# Shaping a nanobody against the TRM112-like protein

A lysine projects from a helix of the multifunctional methyltransferase subunit TRM112-like protein, with methionines and a phenylalanine nearby. This was the site for a nanobody design, whose residues, like the target's, are numbered sequentially. All structures and binding outcomes here were computed, not measured.

Target: MKLLTHNMLTSHVKGVTKGYPLLIKATEVKVSEVEFNPNFVSRMIPKLEWSALVQAADGLGHLQDLPAELVTDYENNEDFLRKVHRVLLEVEVLEGCLQCPESGREFPISRGVPNMLLNEDEA

Starting nanobody: QVQLQESGGGLVQPGGSLRLSCAASGLISSNNYMSWYRQAPGKERELVATTSFSGIGTQYADSVKGRFTISRDNAKNTVSLQMNSLKPEDTAVYYCNLDQLYYYTASQYWGQGTQVTVSS

A model of the two together, with the target as the first chain:
């Protein structure tokens, strides 16, 4: 699971209203090179929940590359865009789970793919 | 092949309302953002509103906050933009955008655009 994917995931457990962000409990993390696309990264940044990304990166030991607040005028800051690219796309959780912060419901991550499916009585 | 089809544009008086709709067809994953952009003559295309499949990351341009509402119907792969209290400054071509995330890559798709004109 890439952190770009984590940023859009929330708990849909019945009755949960504060199911975001999901807590990452990683047992295997991989860092891989991905071709840098500054236009993609720049376009995605305004769509992110920035504080959730920083919190996830901190929990995985990658916080030192991201500021707590989103910088202004980032479109022309290649060093910043490369840091965001690394955190969003190059850090991958291969094994572990995502935990709903309200209900404690765990969603397994296997081979980099989170299973977000709920039983009918849970939704 | 993913295709996006916008509808709902037109001519409206200042203070009026319009509802834009965009239907996405083709092979679509649940890991996506659907967004509305706009481009006025002689200006750069700007993000108006965005939302994800789960509703996380719902964001608005400052110029439209409180007036515009983005919503989506995931069963129909449709995104809508409710535009209220329209101003002449909102006159633009409005584009539907889909950012679809795959395991190793991401793809972006664009509609053809729909004209919104706010004029007395």
């Amino acid at each position: 699971m890439k952190l770009l994917t984590h940023n859009m995931l929330t708990s849909h457990v019945k009755g949960v209203t504060k199911g975001y962000p999901l807590l990452i409990k990683a047992t295997e993390v991989k860092v891989s090179e991905v071709e840098f696309n500054p236009n993609f990264v720049s376009r995605m940044i305004p769509k992110l929940e920035w504080s959730a990304l920083v919190q996830a990166a901190d929990g995985l030991g990658h916080l030192q590359d991201l500021p707590a607040e989103l910088v202004t005028d980032y479109e022309n800051n290649e060093d910043f865009l490369r840091k965001v690219h690394r955190v969003l796309l190059e850090v991958e959780v291969l094994e572990g789970c995502l935990q709903c912060p309200e209900s404690g419901r765990e969603f397994p991550i296997s081979r980099g793919v989170p299973n977000m499916l709920l039983n009918e009585d849970e939704a | 092949q993913v295709q996006l089809q916008e509808s709902g544009g037109g001519l409206v008086q200042p203070g009026g309302s319009l509802r834009l709709s965009c239907a996405a067809s083709g092979l679509i994953s649940s890991n996506n953002y659907m967004s509305w952009y706009r481009q006025a003559p002689g200006k750069e295309r700007e993000l108006v509103a965005t939302t994800s499949f789960s509703g996380i990351g719902t964001q608005y341009a400052d110029s439209v906050k409180g007036r515009f509402t983005i919503s989506r119907d995931n069963a129909k792969n449709t995104v809508s933009l409710q535009m209220n209290s329209l101003k002449p400054e909102d006159t633009a071509v409005y584009y539907c955008n889909l950012d679809q995330l795959y395991y190793y890559t991401a793809s972006q798709y664009w509609g053809q655009g729909t004209q919104v004109t706010v004029s007395s």

Initially, the binder's Ser35, Tyr37 and Asn97 hydrogen-bonded to that lysine, the target's Lys47, and Asp99 formed a salt bridge with it. Each round was compared with the best design so far, the parent sequence.

## Round 1: Y33K + D99W

Y33K + D99W was predicted to bind far more weakly, with no reliable pose. Tyr33 in CDR1 had packed against the target's Met8, Met44 and Lys47, while Asp99 in CDR3 had paired with Arg43 and Lys47. Adding positive charge and removing negative charge probably suited this basic patch poorly.

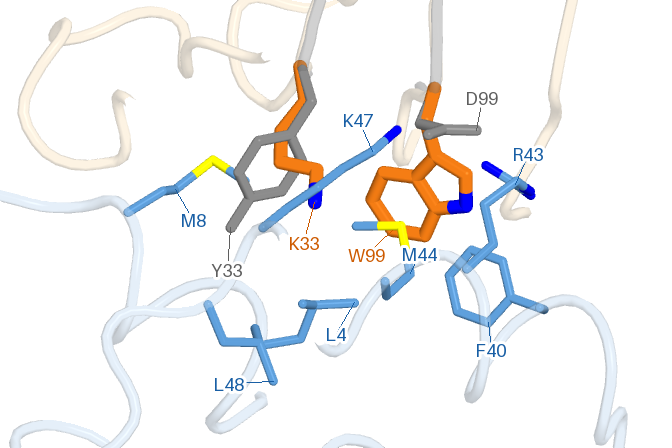
Y33K + D99W overlaid on the parent pose near the target's Met8, Arg43 and Lys47, with old side chains gray, new ones orange and target residues blue. These views use one predicted model apiece and draw its polar contacts as dashes; the discussion ignores those that don't recur across predictions.

## Round 2: N31G + S52Y + T58V

With N31G + S52Y + T58V, predicted binding was sharply reduced and placement became uncertain. Asn31 had only grazed the target's Thr5 and Met8, Ser52 its Met8, and Thr58 its Glu49. Such light contacts explained little, although tyrosine may have been too large for position 52.

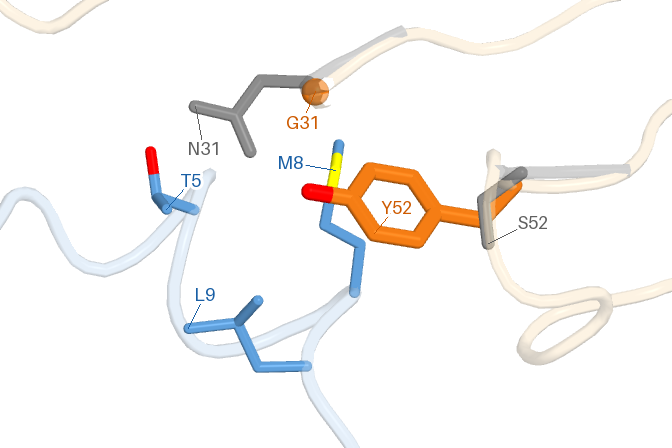
S52Y and N31G overlaid on the parent pose beside the target's Thr5 and Met8.

## Round 3: Y104Q

Y104Q improved predicted binding. In CDR3, tyrosine had scarcely reached the target's Lys2, whereas glutamine hydrogen-bonded to it. The flexible amide plausibly made a better partner for lysine, though contacts also shifted elsewhere. This variant became the parent sequence.

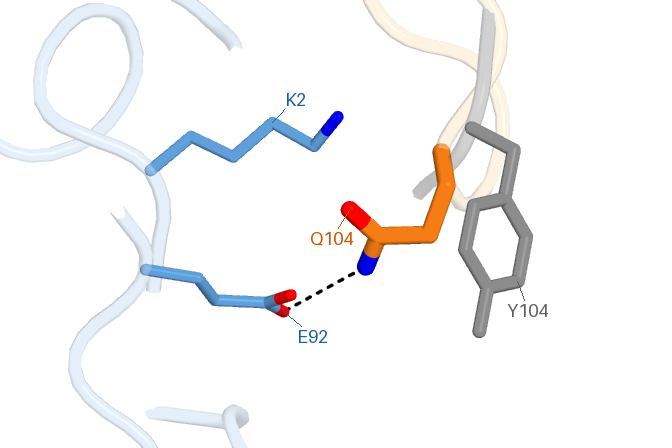
Y104Q with the target's Lys2 and Glu92.

## Round 4: I56G + A106Y

I56G + A106Y weakened the modelled interaction. Ile56 in CDR2 had packed against the target's Met8, Thr10 and Tyr20; glycine offered only a backbone hydrogen bond to Met8. Tyr106 in CDR3 touched Phe40 and Leu89 of the target, as alanine had. Lost packing may have contributed, and the pair was dropped.

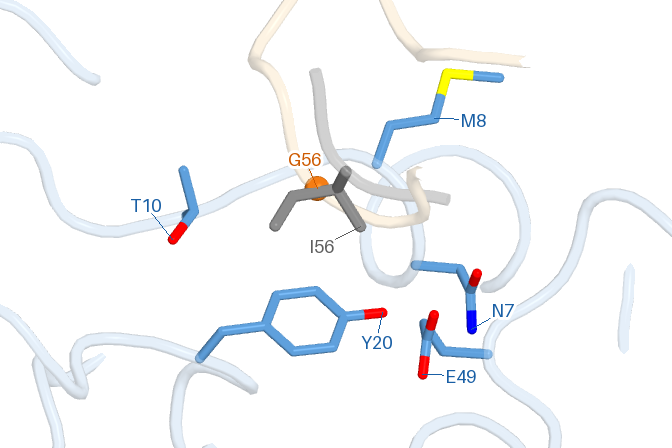
I56G beside the target's Met8, Thr10 and Tyr20.

## Round 5: A106Y

A106Y alone was predicted to bind more weakly. The ring again met the target's Phe40 and Leu89, but the binder's Asp99 lost contact with Phe40, as in round 4. The extra bulk may have disturbed neighboring parts of CDR3, so alanine stayed.

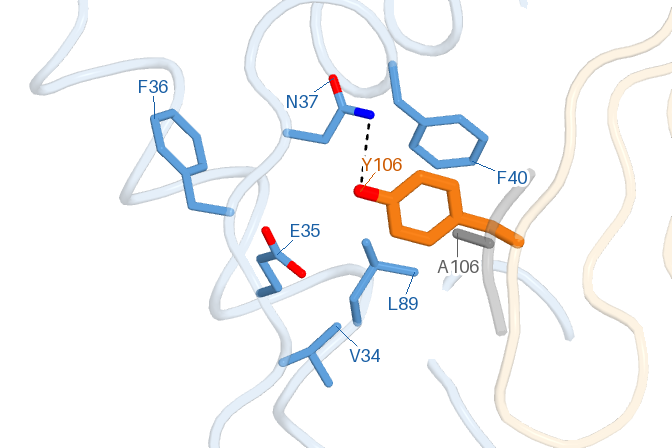
A106Y near the target's Phe40 and Leu89.

## Round 6: N31D + T50I

N31D + T50I was expected to hurt severely and yielded no dependable complex. Asn31 had rested on the target's Thr5, and Thr50 in CDR2 on its Lys47. Either a new charge at the former or crowding at the latter could have been responsible.

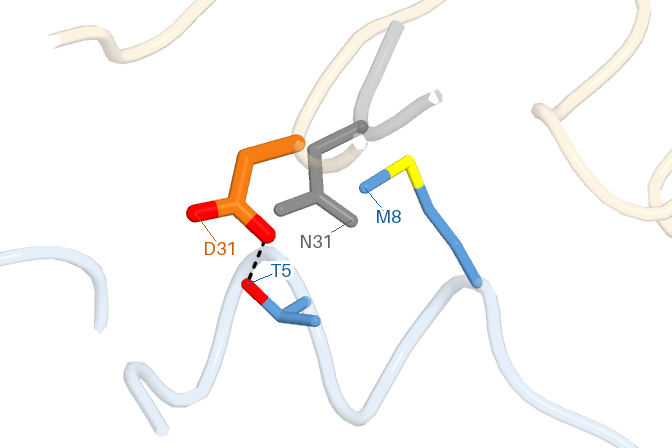
N31D overlaid on the parent pose by the target's Thr5 and Met8.

## Round 7: I56N + Q59E + D99E

For I56N + Q59E + D99E, predicted binding fell steeply, leaving the pose unresolved. Ile56 had supplied nonpolar packing, and Gln59 had hydrogen-bonded to the target's Pro46 backbone, which glutamate would ordinarily be unable to do. Glu99 kept the charge of Asp99 but lengthened its reach, possibly upsetting the salt bridges.

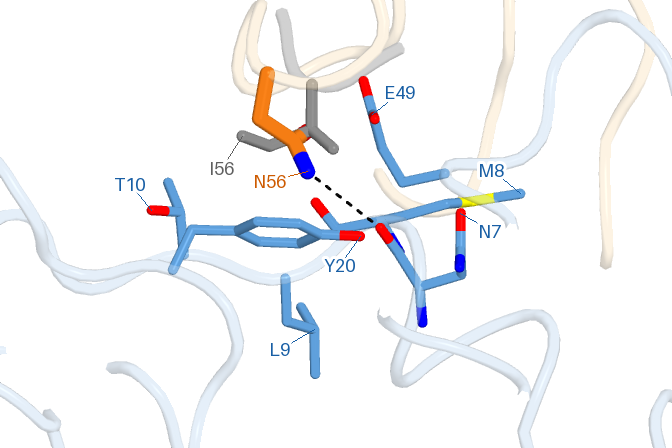
I56N overlaid on the parent pose near the target's Met8, Thr10 and Tyr20.

## Round 8: Y33W + G57P

Y33W + G57P was predicted to bind more tightly. Tryptophan retained the contacts with the target's Met8, Met44 and Lys47 and added Leu4. Proline packed against the target's Leu48 and Glu49, where glycine had made little contact. Broader hydrophobic coverage and a stiffer CDR2 could both have helped, and both changes entered the parent sequence.

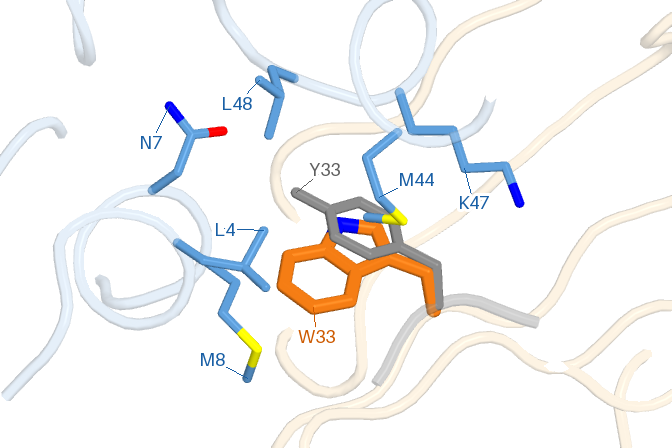
Y33W among the target's Leu4, Met8, Met44 and Lys47.

## Round 9: A106Y

On the new parent sequence, A106Y reduced predicted binding. Alanine had touched the target's Phe40, and tyrosine also reached Leu4 and Leu89. However, the binder's Leu101 lost Leu4, and its Asn31 lost a hydrogen bond to Thr5. The ring apparently gained contacts at the expense of other residues and was not kept.

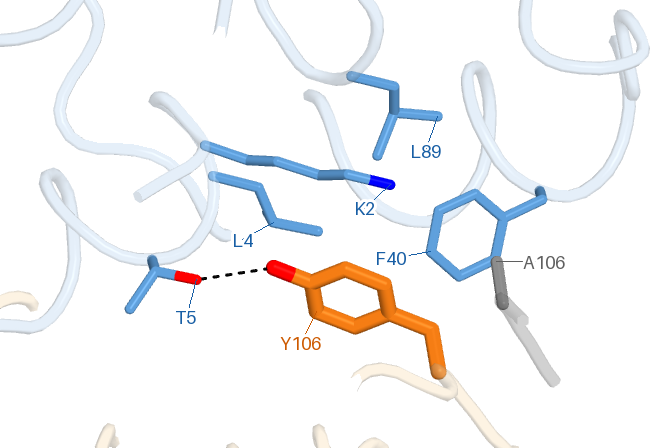
A106Y with the target's Leu4, Phe40 and Leu89.

## Round 10: N31V + T50A + Q108N

N31V + T50A + Q108N strengthened the modelled interaction. Val31 exchanged asparagine's hydrogen bond to the target's Thr5 for packing on both Thr5 and Met8. Ala50 still touched the target's Lys47, and Asn108 in CDR3 stayed against Arg43 without glutamine's hydrogen bond. The binder's Gln104 also switched from hydrogen bonding to packing on Lys2.

A closer nonpolar fit may have outweighed the lost bonds, but no single change could be credited. All three joined the parent sequence.

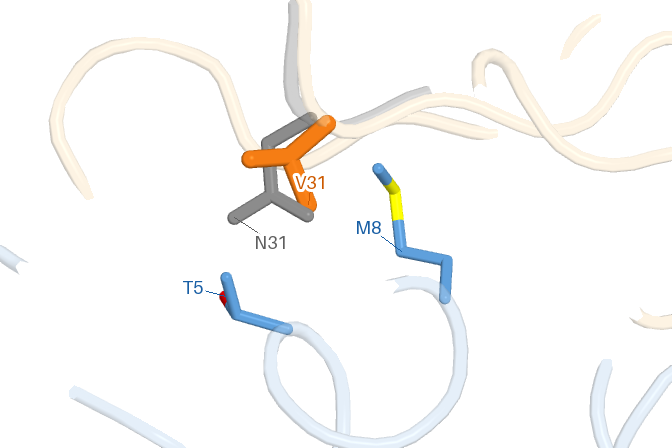
N31V against the target's Thr5 and Met8.

## Round 11: S52R

S52R was predicted to bind much more weakly. Serine had merely brushed the target's Met8. Arginine packed there and hydrogen-bonded to Asn7, Tyr20 and the Lys47 backbone, but the binder's Ser54 and Pro57 lost packing. As perhaps with tyrosine earlier, a large side chain seemed to disrupt CDR2, so serine remained.

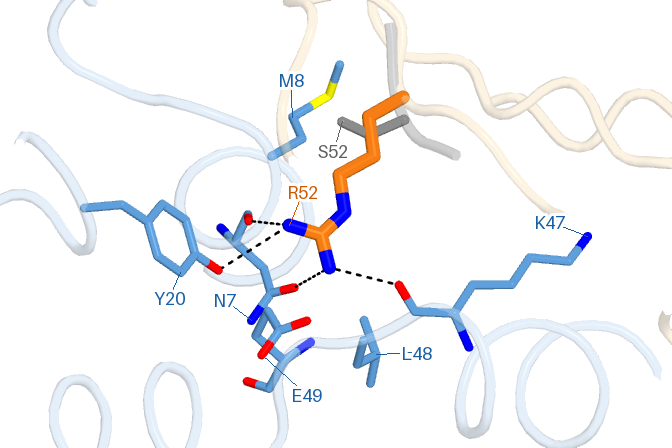
S52R among the target's Asn7, Met8, Tyr20 and Lys47.

## Round 12: V31I + S35T + S54T

V31I + S35T + S54T was expected to hurt. Ile31 lacked valine's steady contacts, and Thr54 touched the target's Met8 without serine's bond to its backbone. Thr35 kept the hydrogen bond to the target's Lys47, but the binder's Tyr37 lost its own. These positions may have had little room for added carbons, and the changes were discarded.

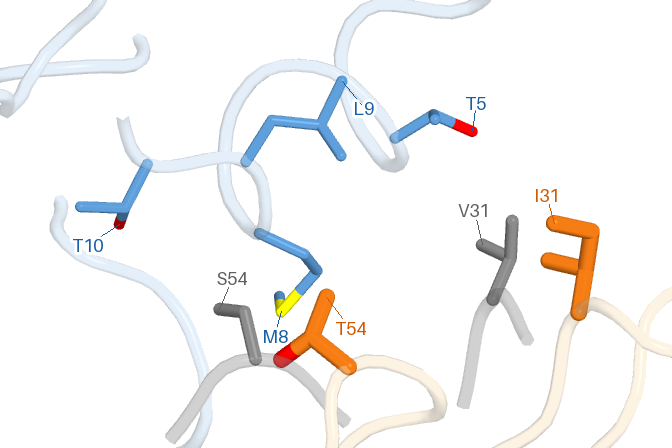
S54T and V31I near the target's Thr5, Met8 and Thr10.

## Round 13: V31R + W33F + P57G

V31R + W33F + P57G greatly reduced predicted binding, and no convincing pose emerged. The changes placed a charge where valine had met the target's Thr5 and Met8, shrank the ring spanning Leu4 to Lys47, and removed proline's packing on Leu48 and Glu49. Any of these could have contributed.

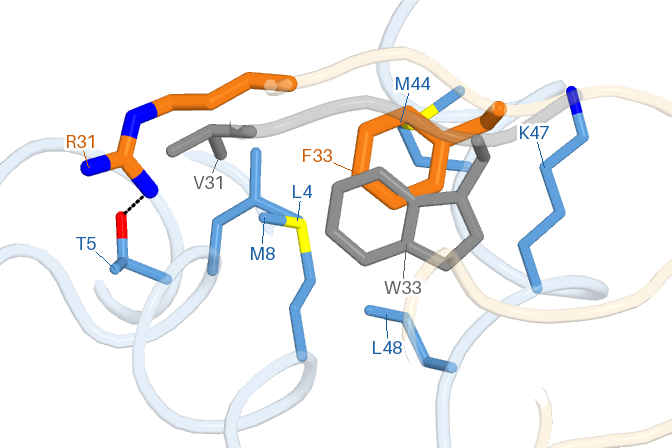
W33F and V31R overlaid on the parent pose near the target's Leu4, Met8 and Met44.

## Round 14: W33A + S54Q + P57R

With W33A + S54Q + P57R, the modelled interaction became far weaker. Of tryptophan's target partners, Ala33 retained only Lys47. Gln54 hydrogen-bonded to the target's Asn7, Met8 and Thr10, and the Arg57 backbone to Glu49. Yet the binder shifted, and its Ser35 and Tyr37 released Lys47. The new peripheral bonds apparently could not replace the central contacts.

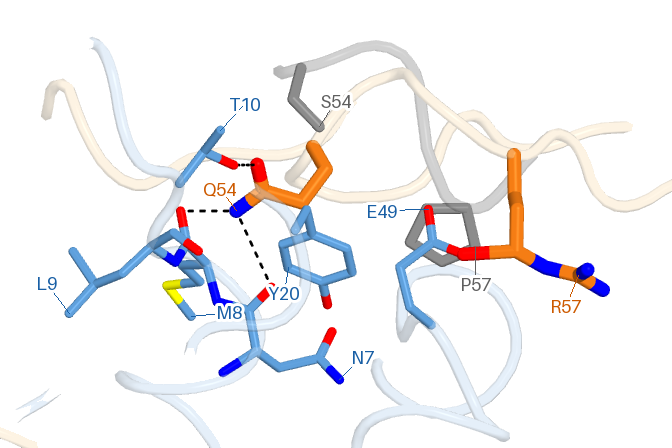
P57R and S54Q near the target's Met8, Thr10 and Glu49, with the old binder overlaid on the new pose.

## Round 15: S54E + L101M

S54E + L101M was expected to hurt substantially. Glu54 hydrogen-bonded to the target's His12, abandoning serine's hold on Met8. Met101 in CDR3 kept the target's Leu4 but traded Lys2 for Phe40 and Leu89. The binder's Val31 and Gln104 also lost packing, suggesting a poorer grip on the target's N-terminal segment.

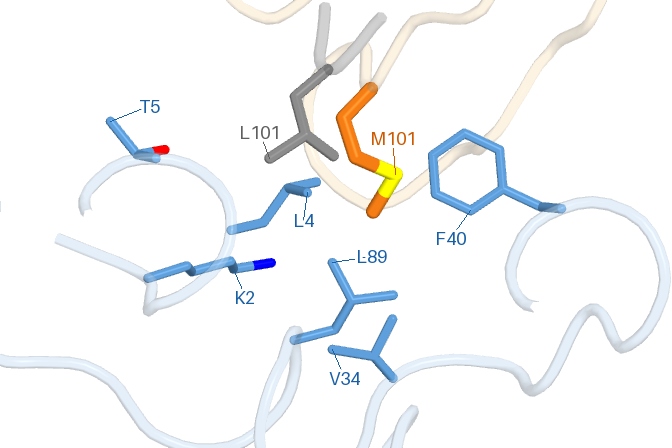
L101M with the target's Lys2, Leu4, Phe40 and Leu89.

## Round 16: S35F + I56F + D99N

Predicted binding dropped heavily with S35F + I56F + D99N, and the pose could not be trusted. Phe35 removed a hydroxyl that had bonded to the target's Lys47, and Asn99 removed the countercharge for Arg43 and Lys47. Phe56 added bulk where isoleucine had met Thr10 and Tyr20. Losing the lysine's partners was a plausible, unisolated cause.

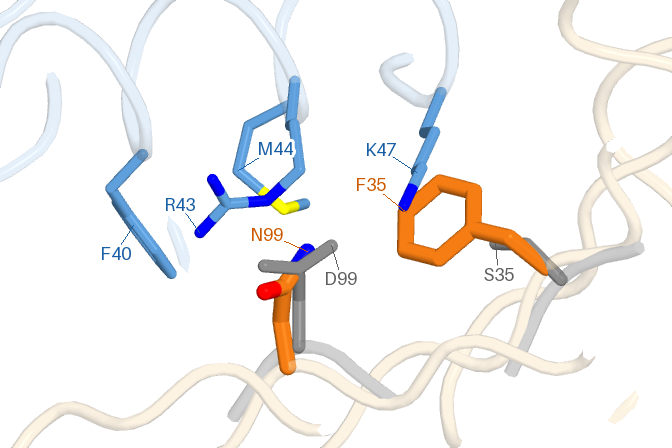
D99N and S35F overlaid on the parent pose beside the target's Arg43 and Lys47.

## What the target favored

The best design came from round 10 and carried N31V + Y33W + T50A + G57P + Y104Q + Q108N. It was predicted to bind far more tightly than the start, with a confidently modelled interface.

Final nanobody: QVQLQESGGGLVQPGGSLRLSCAASGLISSVNWMSWYRQAPGKERELVAATSFSGIPTQYADSVKGRFTISRDNAKNTVSLQMNSLKPEDTAVYYCNLDQLYYQTASNYWGQGTQVTVSS

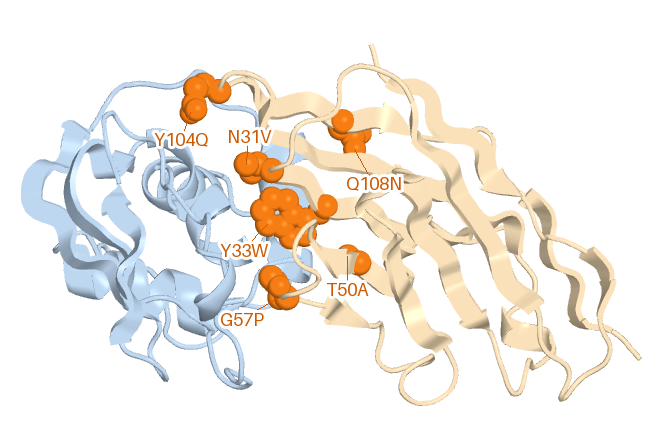
The final complex, with the target pale blue, the binder pale orange and side chains differing from the start as orange spheres.

The predictions favored surrounding the target's Lys47 with polar partners: the binder's Ser35, Tyr37, Asn97 and the short, acidic Asp99, which also paired with Arg43. The target's Leu4, Met8 and Met44 suited a broad aromatic ring at binder position 33, with a compact valine at 31. In CDR2, the best design had small residues at 50, 52 and 54, isoleucine at 56 and proline at 57, although most of these preferences rested on combined changes.

Single changes gave the clearest guidance, favoring glutamine over tyrosine at 104, serine over arginine at 52 and alanine over tyrosine at 106. The predictions argued against stripping the target's Lys47 of its partners, and against large side chains that gained contacts while displacing existing ones.